Interviewer: What surface does the binder cover on the target, a DUF861 domain-containing protein from Oceanospirillaceae?

Designer: Mostly strands, with neighbouring loops and a short helix, presenting a mix of aromatic, aliphatic and charged side chains. All structures and binding effects here are computed predictions, not measurements.

Interviewer: The target sequence is MKAVYIDQVVSFDEQPIPMEKFVTPPERLLKGDPEQAIATYVEGEQGRLIAGMWQSEPGKWKAVSERREFCYIISGDLIISDAKGGQKRYKTGDSFMLPYGFDGYWEVIETCQKYYVILQD

The starting 64-residue minibinder is MRLTLRELRRRLRRLERRRSSGDRYVVYVPVSSPYFAAEISEESLREVEPELEERGDAEIYRVR

Structure prediction before any mutation:
Amino acid sequence: MKAVYIDQVVSFDEQPIPMEKFVTPPERLLKGDPEQAIATYVEGEQGRLIAGMWQSEPGKWKAVSERREFCYIISGDLIISDAKGGQKRYKTGDSFMLPYGFDGYWEVIETCQKYYVILQD
Amino acid sequence: MRLTLRELRRRLRRLERRRSSGDRYVVYVPVSSPYFAAEISEESLREVEPELEERGDAEIYRVR
């Protein structure tokens, strides 16, 4: 292992980058017209490790994940749910982990920003 | 070897700007829950398909 030092530490808050527009495919959209945006701060491990910031306006969409994702809600109000009637609501300051294989829905109630870390094969 | 999301987006944006005739395809590449989207020709799709297959998470739809 080769050591790395402070210049390789990536700060999100102190080094803001512009958010770029992202979309929900129409086939997955259930409610609203959520404008979404992402700033990618880390893309390591040949694309297996991705981290950054995400923002979405209110809306609801179908989400199927083949990745593991940590989420910290900087601000907002959202509901994560599945087709079996389960749901969990998260607000400013909450954190959660989407497991590999999550099949369900995201619904943003109030404009939401999060930090995210994704691990994918 | 997998392209990074940034590299793939850059390449798809270049392919999106090419003029073409024939069939067009929309390529969706996920990050968190949202997707980067690019509409490209069949010729361009064939050019980038190895990178898309290596990722395994892209969704490709024929336009019309």

Does S32->F, in a binder loop, strengthen binding?

Designer: The start has no reliable pose, so I can't say what S32 touches. But no, predicted binding gets weaker. The variant has no dependable pose either, so contacts offer no explanation.

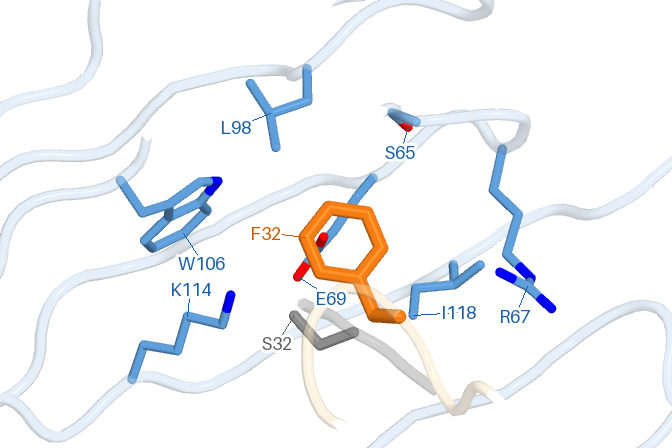
Binder S32->F near target R67, E69 and K114, with the old side chain gray, the new one orange and target residues blue. Each close-up shows one of several predicted models, with close polar atoms joined by dashes; only those that persist from model to model count as bonds in the text.

Interviewer: Should S32->K be considered a gain-of-binding variant?

Designer: No, it is predicted to lose binding, again without a trustworthy pose. The start remains the parent, the best design so far.

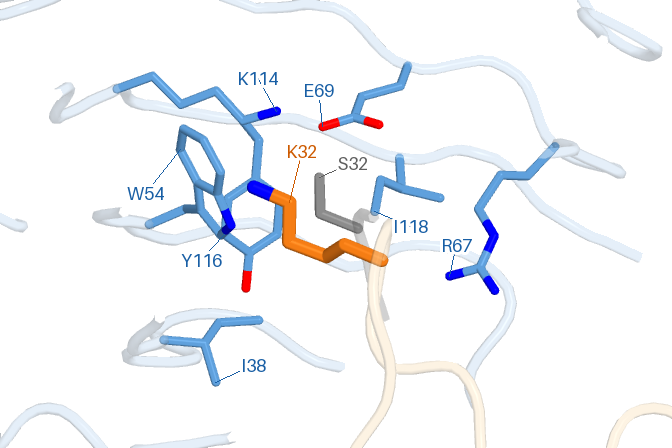
Binder S32->K near target R67, E69 and K114.

Interviewer: Tell me whether P34->A + D57->H, in the binder's second strand and a loop, leaves binding better or worse. Neither old residue has known partners.

Designer: Far better in the prediction, and this becomes the parent. A defined pose appears, with A34 against target F22 and Q36, and H57 packing and hydrogen bonding with target E66. Removing proline may help the strand form, and removing aspartate may relieve repulsion from E66, but their shares can't be separated.

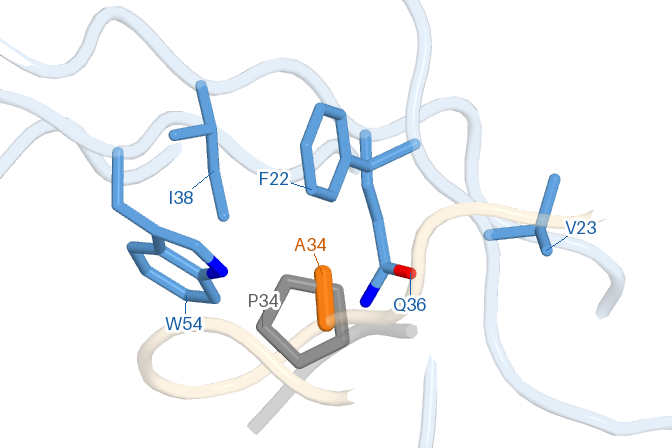
Binder P34->A near target F22, Q36 and I38.

Interviewer: In this parent, binder S32 hydrogen bonds to target E69 and K114, makes a backbone hydrogen bond with R67 and rests on Y116. Can I order S32->H without worrying about losing binding?

Designer: No, predicted binding drops sharply, and the pose becomes uncertain. Serine's small hydroxyl probably fits a tight polar site that cannot take a ring.

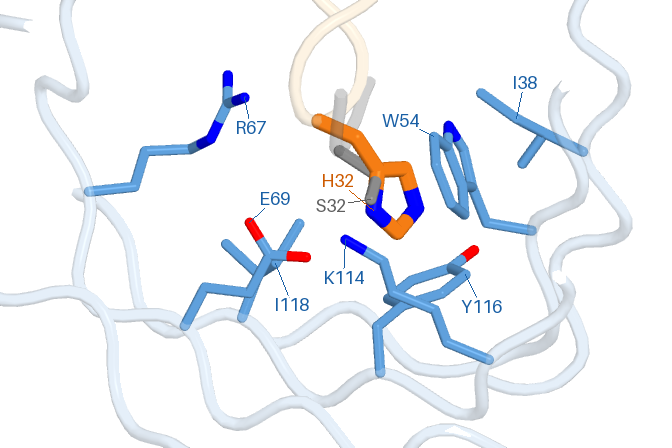
Binder S32->H near target R67, E69, K114 and Y116.

Interviewer: Binder loop residue S33 lies against target W54 and W106, hydrogen bonding to K114 and making a backbone hydrogen bond with W54. Is S33->E a downgrade?

Designer: No, a predicted upgrade, and it carries forward. E33 gives up the K114 bond but keeps the tryptophan contacts, adding a salt bridge to target R67, a hydrogen bond to W61 and a backbone hydrogen bond with Q36. Glutamate seems to combine a stem for packing with a charged tip that reaches polar partners.

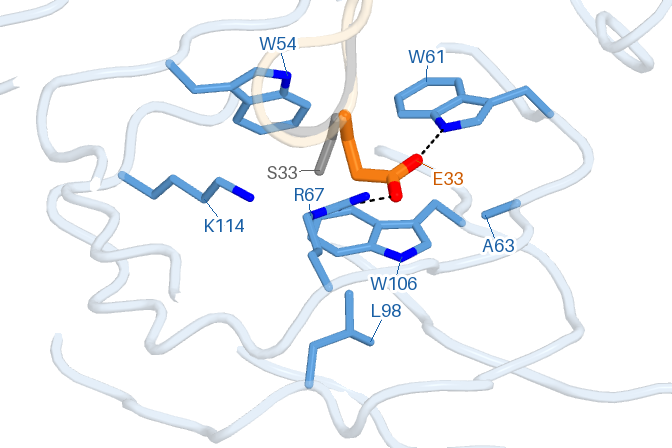
Binder S33->E near target W54, W61, R67 and W106.

Interviewer: V31, in the binder's first strand, nestles against target F22, I38 and Y116. Does V31->I strengthen binding?

Designer: No, predicted binding stays about the same, so valine stays. Isoleucine touches the same residues, suggesting this hydrophobic patch tolerates an extra carbon without rewarding it.

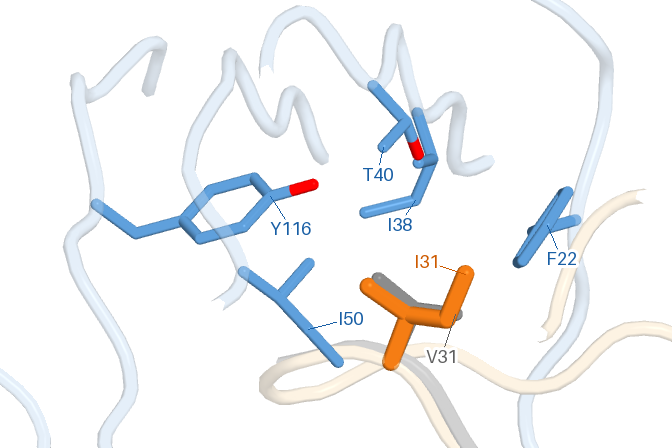
Binder V31->I near target F22, I38 and Y116.

Interviewer: Binder E33 has its tryptophan contacts and its bridge to target R67. Is E33->M a gain-of-binding variant?

Designer: No, it loses predicted binding. Methionine packs against target W54, A63 and W106, but the salt bridge and hydrogen bonds disappear. Hydrophobic contact alone apparently cannot replace them.

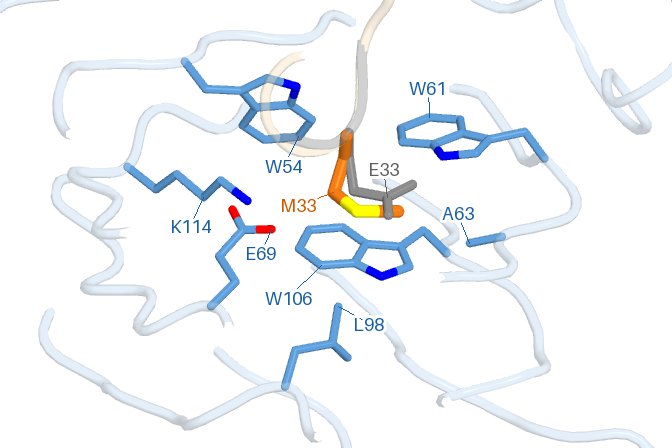
Binder E33->M near target W54, A63 and W106.

Interviewer: R9, in the binder's first helix, packs and forms a salt bridge with target E20, while P30, in its first strand, has no consistent partner. Is R9->K + P30->Q better or worse?

Designer: Better, by the prediction, and both replacements enter the parent. K9 keeps the bridge, binder R13 adds another to E20, and Q30 just grazes target V64 and R67. The added bridge or a strand freed of proline could be responsible, but neither replacement is tested alone.

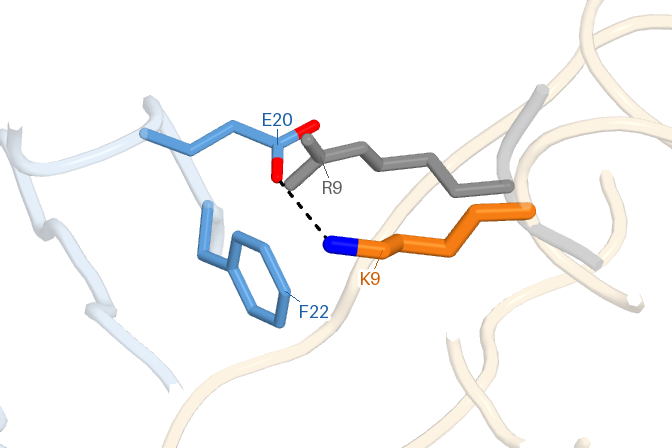
Binder R9->K near target E20 and F22.

Interviewer: Can I safely order K9->F, at that bridge to target E20?

Designer: No, binding is expected to drop. F9 lies against target F22 instead. Although some contacts form elsewhere, the lost charge pair probably matters more.

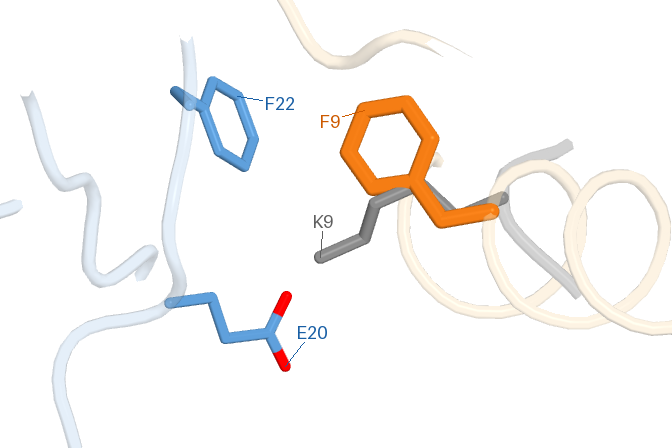
Binder K9->F near target E20 and F22.

Interviewer: Is K9->I + E33->S a downgrade? Those binder positions hold the bridges to target E20 and R67.

Designer: Yes, a predicted downgrade. I9 touches target F22, and S33 contacts W61 and W106, but both bridges go, and binder S32 loses its hold on R67 and Y116. Either replacement could contribute.

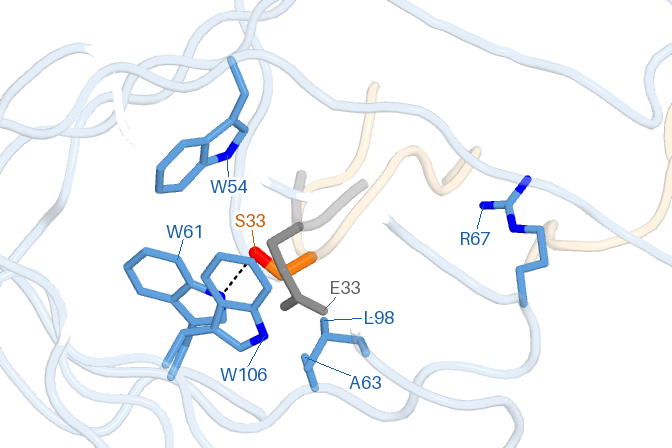
Binder E33->S near target W61, R67 and W106.

Interviewer: Binder E33 sits among target W54, W61, W106 and R67, while R55, in the second helix, only brushes E43, I50, Q120 and D121. Does E33->Q + R55->W strengthen binding?

Designer: No, predicted binding gets much weaker. The pose shifts, Q33 lies on target W54 and Y116 without glutamate's polar bonds, and W55 finds no lasting partner. Losing the negative charge is a plausible cause, though the tryptophan may share the blame.

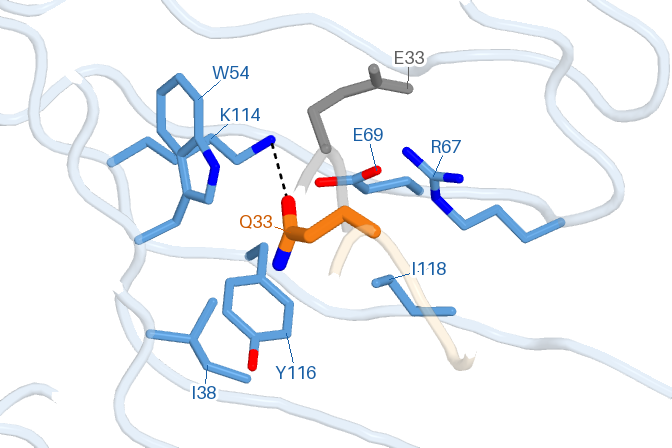
Binder E33->Q near target W54, R67 and Y116.

Interviewer: Is S32->D + E33->V a gain-of-binding variant? That covers the serine bonded to target E69 and K114, and the glutamate paired with R67.

Designer: No, the predicted loss is large. D32 forms a salt bridge with K114 but sits close to the negative E69. V33 still packs on target W54 and W106, without a bridge to R67. Repulsion and the missing bridge probably both count.

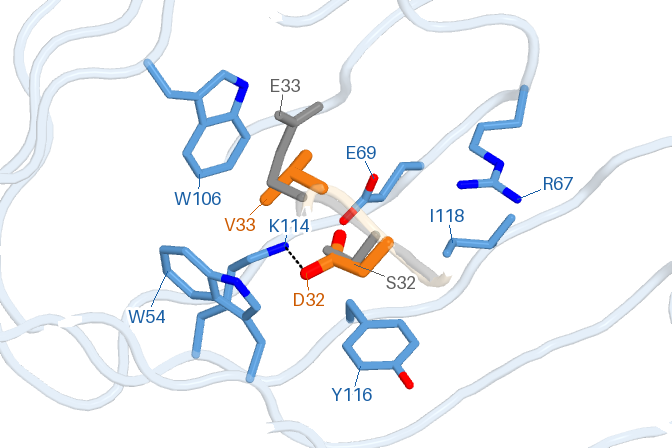
Binder S32->D + E33->V near target R67, E69, K114 and W106.

Interviewer: F36, in the binder's second strand, leans on target F22. Is F36->Y better or worse?

Designer: Neither; predicted binding looks about equal, and phenylalanine stays. Tyrosine keeps F22 and also touches target E20, so the shared ring seems to be what counts.

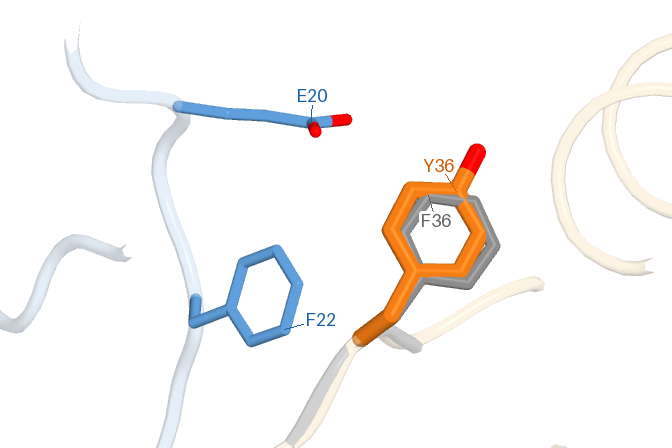
Binder F36->Y near target E20 and F22.

Interviewer: Binder Q30 skims target V64 and R67, and A34 fits against F22, Q36 and I38. Can I order Q30->E + A34->G without losing binding?

Designer: No, expect a steep drop. E30 forms a bridge to R67, but G34 makes only glancing contacts. Binder E33 loses its hydrogen bonds with target W54 and W61 and sits near K114 and the like-charged E69. Glycine may loosen the packing, or E30 may compete with E33 for R67; this pair doesn't distinguish them.

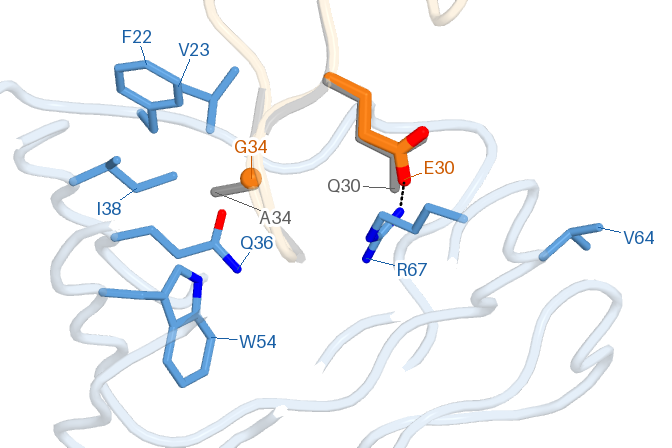
Binder Q30->E + A34->G near target F22, Q36, I38 and R67.

Interviewer: Y61, in the binder's third strand, rests on target E27. Is Y61->E a downgrade?

Designer: No, essentially a lateral move in the prediction, and it isn't kept. E61 puts a like charge near E27 at no clear cost, perhaps because water screens it.

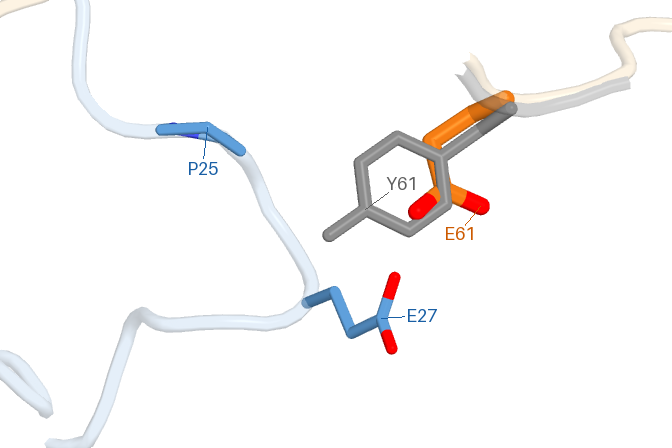
Binder Y61->E near target P25 and E27.

Interviewer: L5, in the binder's first helix, makes a backbone hydrogen bond with target E43. Does L5->K strengthen binding?

Designer: No, predicted binding gets far weaker, and no reliable pose remains. A backbone bond alone doesn't explain that. Leucine packs against target I50 or T40 in several related designs, so this spot may suit a nonpolar side chain, or leucine may support the binder's fold.

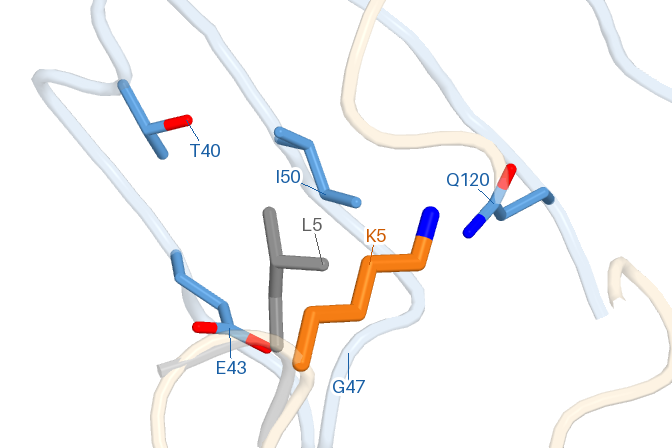
Binder L5->K, laid onto the parent's pose, near target T40, E43 and I50.

Interviewer: Which design is best overall?

Designer: The one carrying R9->K + P30->Q + S33->E + P34->A + D57->H. It has a well-defined modelled interface and is predicted to bind far better than the start.

Its sequence is MRLTLRELKRRLRRLERRRSSGDRYVVYVQVSEAYFAAEISEESLREVEPELEERGHAEIYRVR

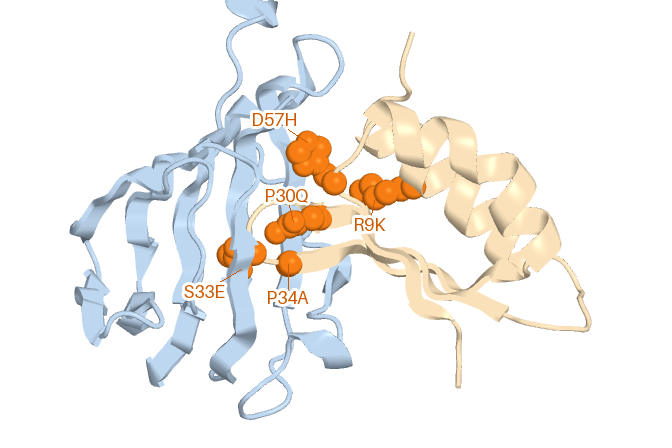
The final complex, with the target pale blue, the binder pale orange and side chains that differ from the start as orange spheres.

Interviewer: So what does this target want from a binder?

Designer: The predictions favor a core at binder positions 31 to 34. That means valine or isoleucine at 31 against target F22, I38 and Y116, a small serine at 32 between E69 and K114, glutamate at 33 joining the tryptophans to R67, and alanine at 34 on F22, Q36 and I38.

Around it, they favor leucine at binder position 5, a positive charge at 9 facing target E20, and an aromatic ring at 36 on F22. Binder Y35 also pairs its backbone with target V23, though no trial varies it. Q30 and H57 belong to successful pairs, so their individual value is uncertain, while 61 appears tolerant.

They argue against bulk at 32, an uncharged residue at 33, a hydrophobic one at 9 and lysine at 5. Aspartate at 32, glutamate at 30, glycine at 34 and tryptophan at 55 are also suspect, though each is seen only alongside another replacement.